# Side-Chain Substitutions in a Nanobody Against an AdoMet Activation Domain-Containing Protein

The target, an AdoMet activation domain-containing protein from Cyanophyceae: MTQRTPQNLNIRPLAPYEDRLLNALAFFRTQRQPENQAHHCLSMYLRQSEARIMGEVGFYARLVGMEPWEFLELLYQDGDRAEALIQEATGSGVKETFES

The starting nanobody binder, numbered sequentially like the target: QVQLQESGGGLVQAGGSLRLSCKASGISVSKLSTTWYRQAPGKERELVALILPNGWTKTVDSVKGRFTISRDNVQNTVYLEMNNLKPEDTAVYYCNAFLKSTKTEYWGQGTQVTVSS

Backbone model:
């Protein structure tokens, strides 16, 4: 098997109104096609969310005995193994579900 | 069906080396995520190193640069090469394997490593 590397995302279509908004946003940004605008929006959201995401990664990394960046990579390469390591460390895993 | 057999433990002086083996039967090690854990007397079991089927490896900071995990598909064995051993490395070392297709774990019996000062 080969290690996972970044690939193009295959996502389902946006809702019709969201699709119009994305197209309009790309138009007003003048130099971007809708695909490039979507990539920028997602990238900005991930960067703005980094502290929150890495907080969760770091919590579980400590539970299983890894550095946060290493656990981030494990999640990327094999999420099922990451889950199994958490279950071994805690006896329960990460499947808690909330409704609000 | 899937069984793991550890070997290679023993008594060694500080600064010495050992190679632990985790031989699998009933499945190719190339399909397993293999983890070495250790447990010293009076301490919780802790992760030491792991190797994924895709070749990604990790070793914990306390042994980084001294321990290396590797896989030999011909001998169907995962190794833990331990160099520059220290008394704090003294523990029972366990091999754990995870099979993704069935989401099951397997454990070896453990092998004692004792490092004298």
């Amino acid at each position: 098997m080969t290690q996972r590397t970044p690939q193009n995302l295959n996502i389902r279509p946006l809702a019709p109104y969201e699709d119009r908004l994305l197209n309009a946003l790309a138009f007003f940004r003048t130099q971007r096609q809708p695909e490039n605008q979507a990539h920028h929006c997602l990238s900005m959201y991930l960067r703005q969310s980094e502290a929150r995401i890495m907080g969760e990664v770091g919590f579980y990394a400590r539970l299983v005995g890894m550095e946060p960046w290493e656990f981030l990579e494990l999640l990327y390469q094999d999420g099922d193994r990451a889950e199994a390591l958490i279950q071994e460390a805690t006896g329960s895993g990460v499947k808690e579900t909330f409704e609000s | 069906q899937v069984q793991l057999q550890e070997s290679g433990g023993g008594l060694v002086q500080a600064g010495g080396s050992l190679r632990l083996s985790c031989k699998a039967s009933g499945i190719s090690v190339s399909k397993l995520s293999t983890t070495w854990y250790r447990q010293a007397p009076g301490k919780e079991r802790e992760l030491v190193a792991l190797i994924l089927p895709n070749g990604w490896t990790k070793t914990v900071d306390s042994v980084k640069g001294r321990f290396t995990i590797s896989r030999d598909n011909v001998q169907n064995t995962v190794y833990l090469e331990m160099n520059n051993l220290k008394p704090e490395d003294t523990a029972v070392y366990y091999c754990n394997a995870f099979l993704k297709s069935t989401k099951t774990e397997y454990w070896g019996q453990g092998t004692q490593v004792t490092v004298s000062s």

All structures and binding outcomes here are computed predictions rather than measurements.

## 1. Positions 50 and 100

The first mutant has isoleucine in place of both Leu50 in CDR2 and Lys100 in CDR3. The starting design has no reliable placement on the target, so neither residue has known contacts. The pair yields a binder predicted to grip the target less firmly. Its placement is also uncertain, which leaves the loss unexplained, and the starting design remains the current lead.

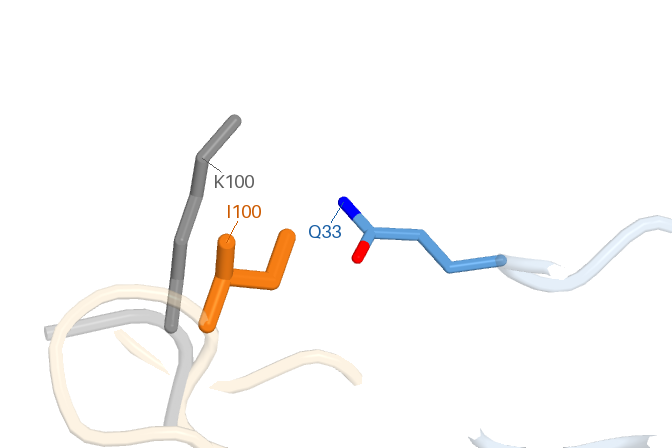
Isoleucine (orange) in place of Lys100 (gray) near target Gln33 (blue), with the old binder laid onto the new pose. These views use one predicted model apiece and draw its polar contacts as dashes; a bond that most other predictions lack is treated as absent in the text.

## 2. Positions 100 and 105

This mutant has serine in place of Lys100 and valine in place of Glu105, both in CDR3 and without established partners. It is predicted to be a stronger hit and becomes the current lead. A defined pose emerges, with Ser100 hydrogen-bonding to target Asp80 and Val105 resting against target Glu88. Removing a negative charge near that glutamate may help, but the two effects cannot be separated.

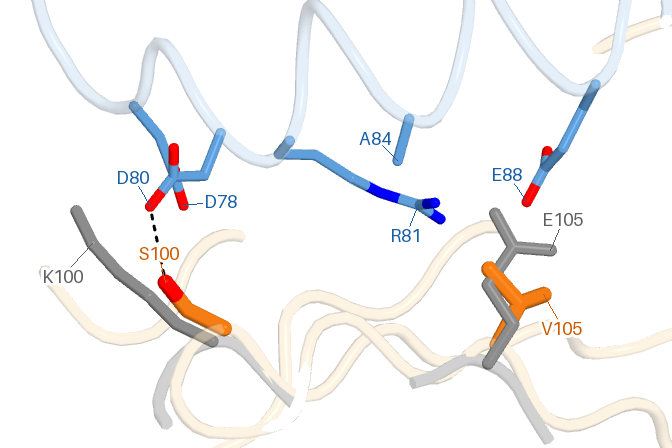
Ser100 and Val105 in place of lysine and glutamate, with target Asp80, Arg81 and Glu88.

## 3. Position 58

Lys58 in CDR2 lies against target Met66 and Glu70, forming a salt bridge with the latter. Leucine in its place has a favorable predicted effect and is carried forward. Leu58 keeps both packing partners, while binder Lys64 takes over the salt bridge and Lys103 meets target Asp80. Binder Leu50, Pro53 and Val105 lose some packing. Leucine probably suits the nonpolar methionine, with charge pairing supplied from elsewhere.

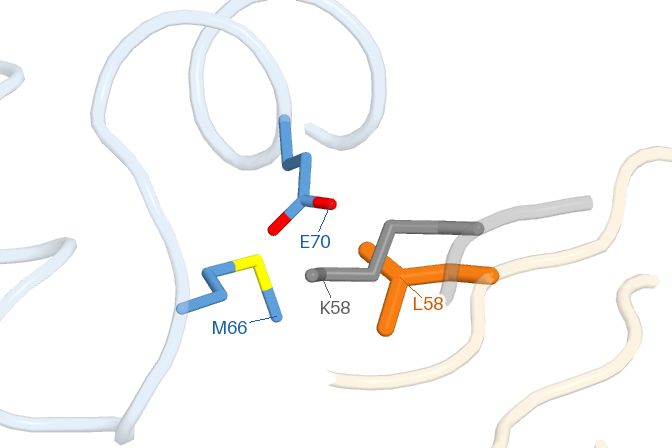
Leucine in place of Lys58, beside target Met66 and Glu70.

## 4. Positions 53 and 98

Here arginine is in place of Pro53, which grazes target Met1 and Asp78, and histidine in place of Phe98, which lies against target Asp80, Arg81 and Ala84. Binding is expected to be neither stronger nor weaker, so the current lead stands. Arg53 settles against target Met1, while binder Lys103 loses its packing on target Asp80. His98 keeps all three partners, suggesting that one ring can stand in for the other.

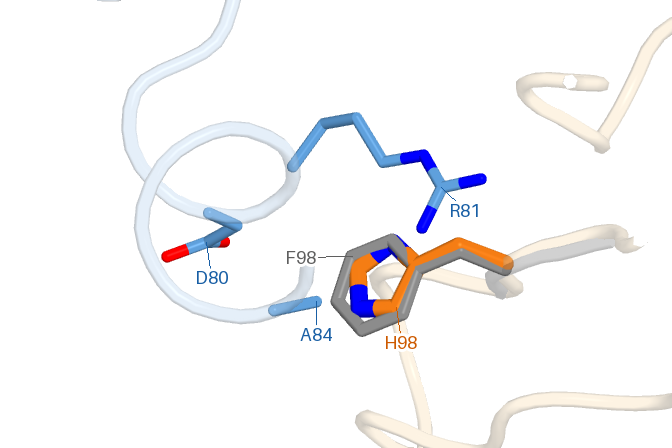
Histidine in place of Phe98, against target Asp80, Arg81 and Ala84.

## 5. Position 105

Val105 in the current lead only brushes target Glu88 and Glu96. With asparagine in its place, the binder is predicted to be equivalent, and valine stays. Asn105 just reaches target Arg81. At target Glu88, a salt bridge from binder Arg45 and packing from Trp107 replace a hydrogen bond from Tyr37, and Lys103 again slips off target Asp80. Position 105 seems peripheral enough to accept either neutral side chain.

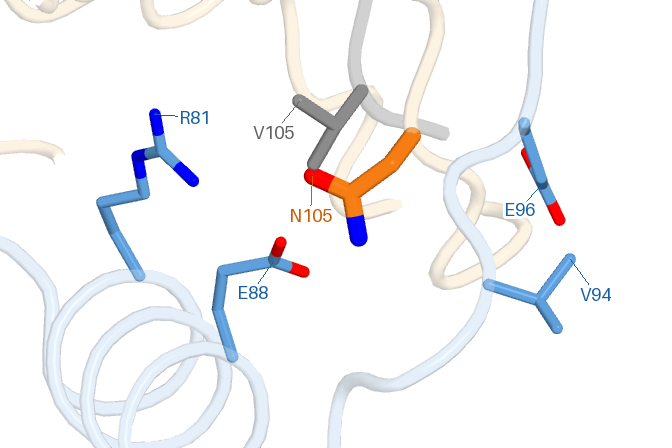
Asparagine in place of Val105, with target Arg81, Glu88 and Glu96.

## 6. Position 56

Trp56 in CDR2 spreads across target Gln3, Glu73, Leu74 and Gln77. Lysine in its place is predicted to leave a much weaker binder and is not retained. The mutant has no dependable pose. Although lysine could in principle pair with the target's glutamates, its thin, flexible chain probably cannot replace the broad face of an indole ring.

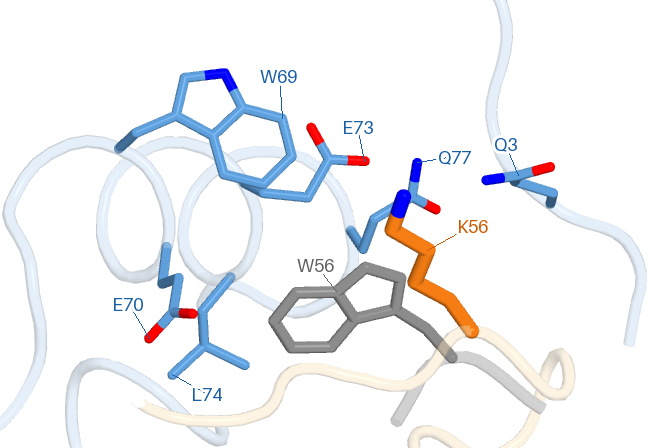
Lysine in place of Trp56, near target Gln3, Glu73, Leu74 and Gln77.

## 7. Position 96

Asn96 in CDR3 hydrogen-bonds to target Arg81. Lysine in place of Asn96 yields a binder predicted to grip far less firmly than the current lead, which is kept. No convincing pose remains. The substitution removes a hydrogen-bond acceptor and brings a longer, positive side chain toward the arginine, so repulsion and crowding are both plausible.

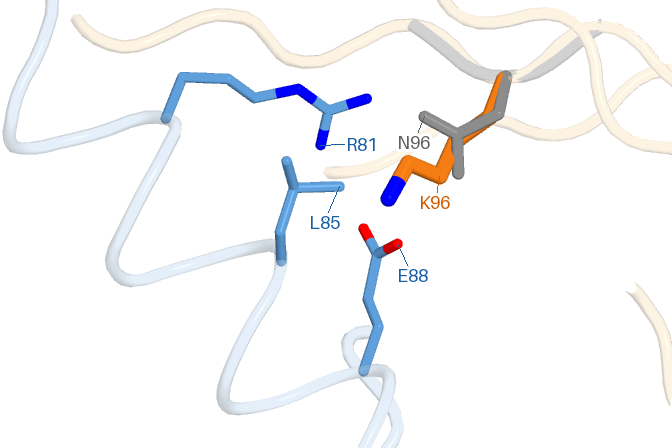
Lysine in place of Asn96, laid onto the earlier design's pose beside target Arg81, Leu85 and Glu88.

## 8. Positions 56 and 106

This mutant has threonine in place of Trp56, which covers target Leu74 and its neighbors, and arginine in place of Tyr106, which has no stable partner. It is a much weaker predicted hit and is set aside. Thr56 hydrogen-bonds to target Gln3 and touches Gln77, while binder Leu58 picks up target Glu73 and Leu74. Arg106 makes no lasting contact. The lost indole is the likelier cause, though arginine is not tested alone.

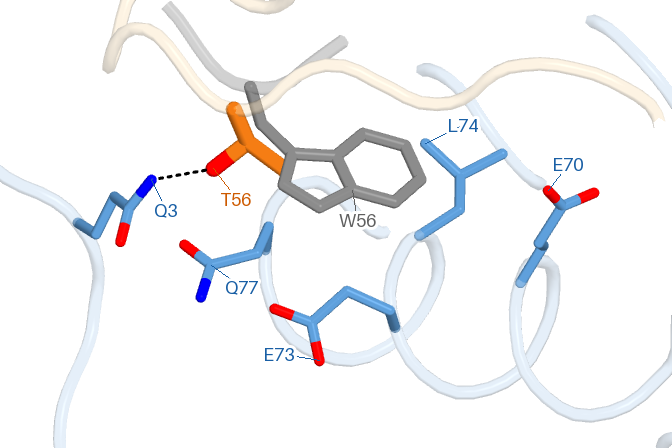
Threonine in place of Trp56, with target Gln3, Glu73, Leu74 and Gln77.

## 9. Position 106

Tyr106, at the end of CDR3, has no consistent contact with the target. Glutamine in its place has essentially no predicted effect, and the current lead is unchanged. Gln106 finds no partner either, and the only contact lost is the packing of binder Lys103 on target Asp80. The aromatic ring appears dispensable for binding.

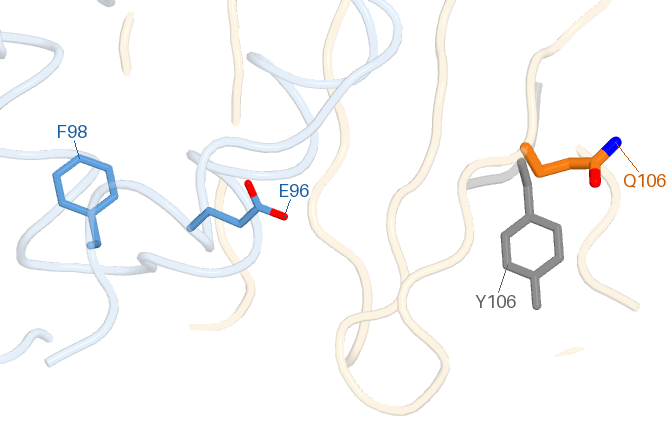
Glutamine in place of Tyr106, with target Glu96 and Phe98.

## 10. Positions 33 and 56

Ser33 in CDR1 touches and hydrogen-bonds to target Arg81, while Trp56 covers the patch around target Leu74. With histidine in place of Ser33 and tyrosine in place of Trp56, binding is expected to be far weaker, and neither is kept. The pose becomes uncertain. Histidine may crowd the arginine, or tyrosine may cover too little surface; this mutant cannot distinguish the two.

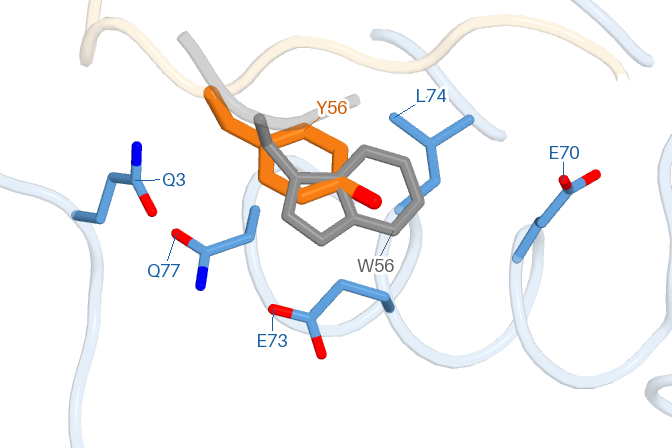
Tyrosine in place of Trp56, near target Gln3, Glu73, Leu74 and Gln77.

## 11. Position 106

The next substitution is valine in place of Tyr106, a residue without a steady target partner. The binder is predicted to be equivalent to the current lead, which stands. Val106 also stays out of contact, and binder Lys103 loses its packing on target Asp80. Tolerance of both polar and branched nonpolar side chains suggests that this position lies outside the working interface.

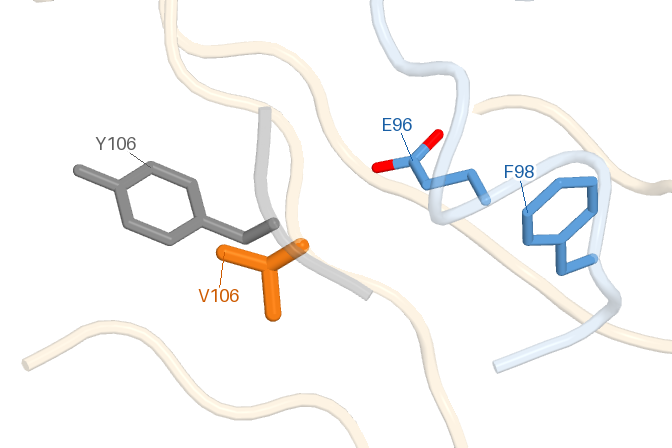
Valine in place of Tyr106, with target Glu96 and Phe98.

## 12. Position 96

Tyrosine in place of Asn96 alters a hydrogen-bond partner of target Arg81. It is predicted to leave a far weaker binder, so asparagine stays. The model no longer settles on a trustworthy pose. Tyrosine can also hydrogen-bond, but its hydroxyl sits beyond a bulky ring, probably too far out for a site that fits asparagine.

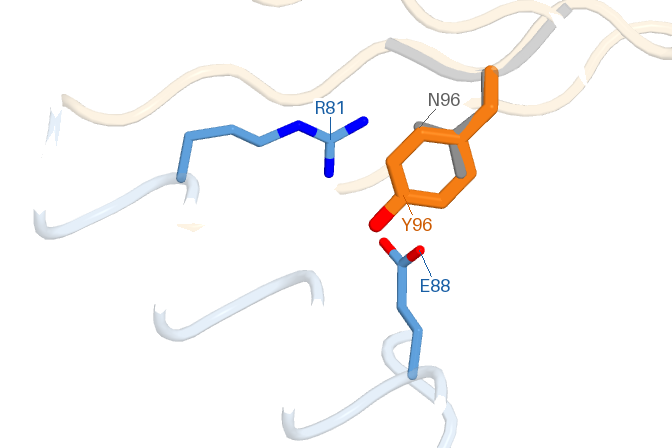
Tyrosine in place of Asn96, laid onto the earlier design's pose beside target Arg81 and Glu88.

## 13. Position 98

Phe98 in CDR3 rests on target Asp80, Arg81 and Ala84. Leucine in its place yields a binder predicted to grip more firmly, and this becomes the current lead. Leu98 keeps the first two partners. Binder Ser33 gains a backbone hydrogen bond to target Arg81, and Ser100 packs against target Asp80. At target Glu88, a salt bridge from binder Arg45 replaces Tyr37's hydrogen bond. Dropping the rigid ring may let the neighboring residues seat more closely.

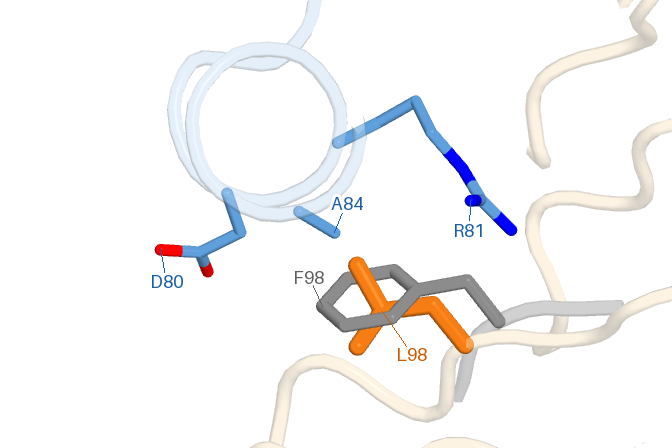
Leucine in place of Phe98, with target Asp80, Arg81 and Ala84.

## 14. Position 96

In the current lead, Asn96 still hydrogen-bonds to target Arg81. The mutant with alanine in its place is a weaker predicted hit and is dropped. Ala96 makes only glancing contact with the arginine. A methyl group is unlikely to crowd the site, so the loss suggests that the hydrogen bond itself contributes.

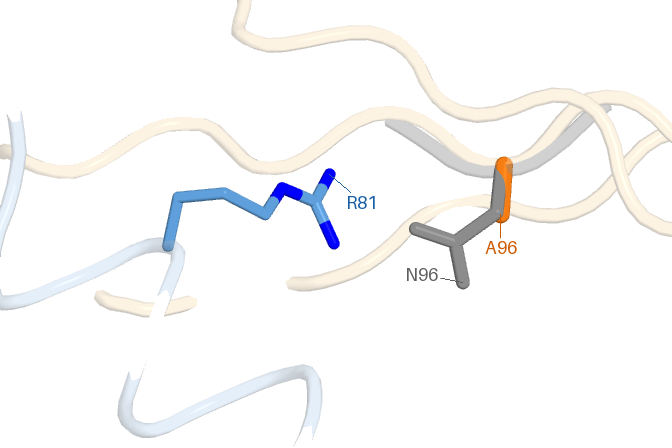
Alanine in place of Asn96, beside target Arg81.

## 15. Position 50

Leu50 in CDR2 makes nonpolar contact with target Leu74. Proline in its place has an unfavorable predicted effect, so leucine remains. Pro50 has no stable partner, and a new contact between binder Leu47 and target Met66 does not compensate. Proline's short reach probably leaves a gap, and its constrained backbone may also disturb the strand.

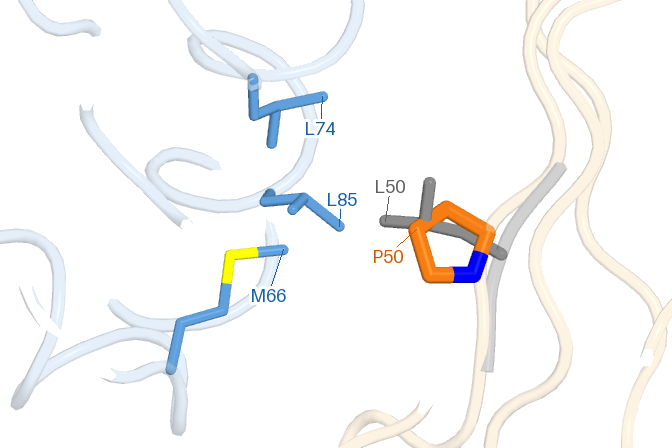
Proline in place of Leu50, with target Met66, Leu74 and Leu85.

## 16. Positions 31 and 99

This mutant has threonine in place of Lys31 in CDR1 and arginine in place of Leu99 in CDR3; neither original residue consistently touches the target. Binding is expected to be about the same, and the current lead holds. Thr31 remains free, while Arg99 forms a salt bridge with target Glu99. That pair, near the end of the target chain, may be too mobile or exposed to add much.

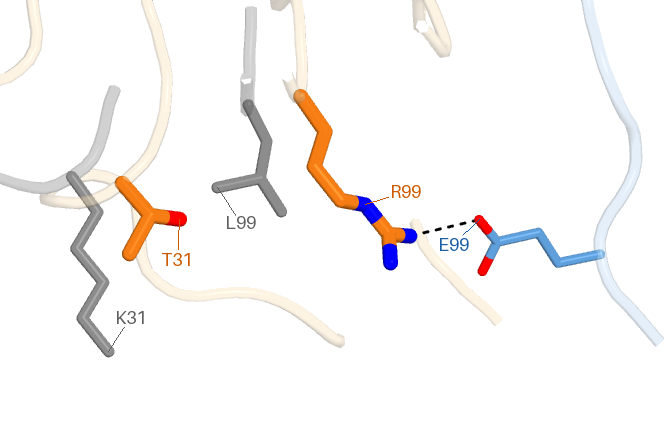
Arg99 and Thr31 in place of leucine and lysine, with target Glu99.

## 17. Position 52

Leu52 in CDR2 nestles among target Leu74, Gln77, Asp78 and Arg81. With valine in its place, the binder is predicted to be greatly inferior and is not kept. Of those partners, Val52 retains only Asp78. Binder Ser33 gains a hydrogen bond to that aspartate, and Leu47 meets target Met66. Valine, one carbon shorter, apparently cannot fill this central space.

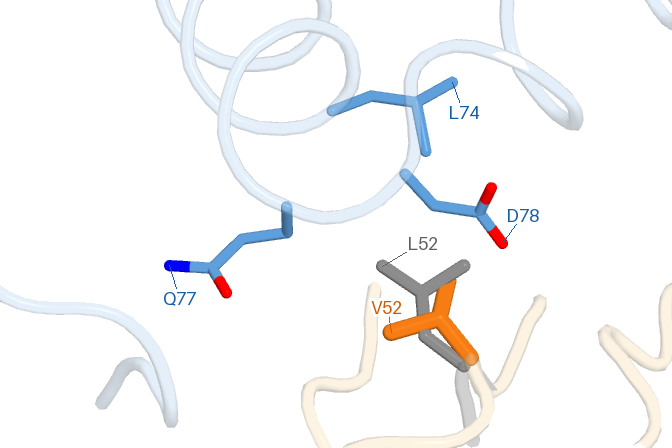
Valine in place of Leu52 near target Leu74, Gln77 and Asp78, with the old binder laid onto the new pose.

## 18. Positions 33 and 96

Ser33 and Asn96 both hydrogen-bond to target Arg81. Glutamate in place of Ser33, together with serine in place of Asn96, is predicted to leave a much weaker binder, and both are discarded. No reliable pose is found. Glutamate may be too long or be repelled by target Asp78 and Asp80, while serine may fall short of the arginine. Either could be responsible.

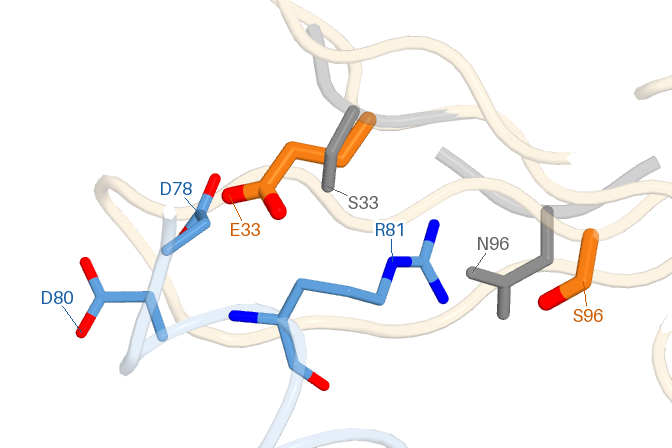
Glu33 and Ser96 in place of serine and asparagine, with target Asp78, Asp80 and Arg81.

## 19. Positions 59 and 96

Here glutamine is in place of Thr59, which grazes target Glu70, and aspartate in place of Asn96, the partner of target Arg81. The pair yields a binder predicted to grip about as firmly, so the current lead stays. Gln59 remains marginal, while Asp96 forms a salt bridge with the arginine. Aspartate probably fits because it preserves asparagine's shape, and the cost of desolvating its charge may offset the added attraction.

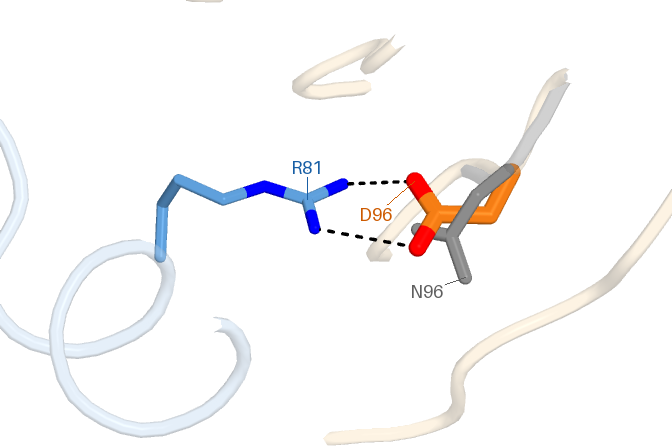
Aspartate in place of Asn96, beside target Arg81.

## What the target wants from a binder

The best design is mutant 13, carrying Leu58, Leu98, Ser100 and Val105: QVQLQESGGGLVQAGGSLRLSCKASGISVSKLSTTWYRQAPGKERELVALILPNGWTLTVDSVKGRFTISRDNVQNTVYLEMNNLKPEDTAVYYCNALLSSTKTVYWGQGTQVTVSS

It is predicted to bind far better than the starting design, with a moderately confident interface.

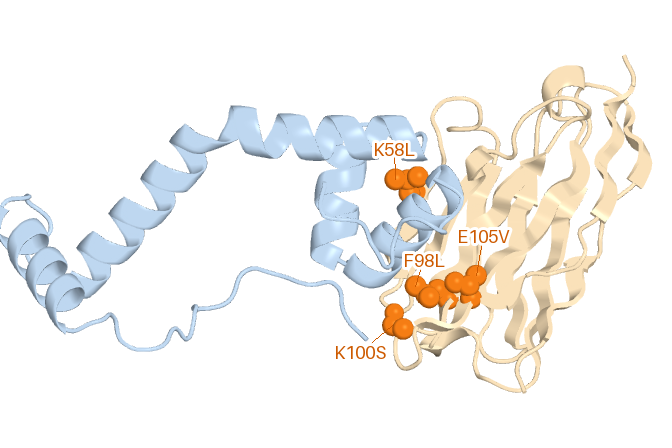
The final complex, with the target pale blue, the binder pale orange and side chains that differ from the start as orange spheres.

The predictions favor full nonpolar coverage from CDR2. Binder Leu50, Leu52 and the broad Trp56 converge on target Leu74, while Leu58 lies against target Met66 and Glu70. Every mutant that shrinks position 50, 52 or 56 fares worse.

Around target Arg81, they favor compact hydrogen-bonding side chains: binder Ser33, Thr35 and Asn96, with aspartate apparently tolerated at 96. Beside these, leucine is preferred to phenylalanine at 98. In the model, the target's acidic groups are met by binder Ser100 and Lys103 at Asp80, Arg45 at Glu88, and Lys64 at Glu70.

The changes to avoid are smaller CDR2 packing residues and a bulky, positive or purely nonpolar side chain at 96. Enlarging Ser33 is also suspect, although it is tested only in combination. Substitutions at the binder's peripheral positions, such as 31, 59, 99 and 106, bring no predicted gain, even when a new salt bridge forms.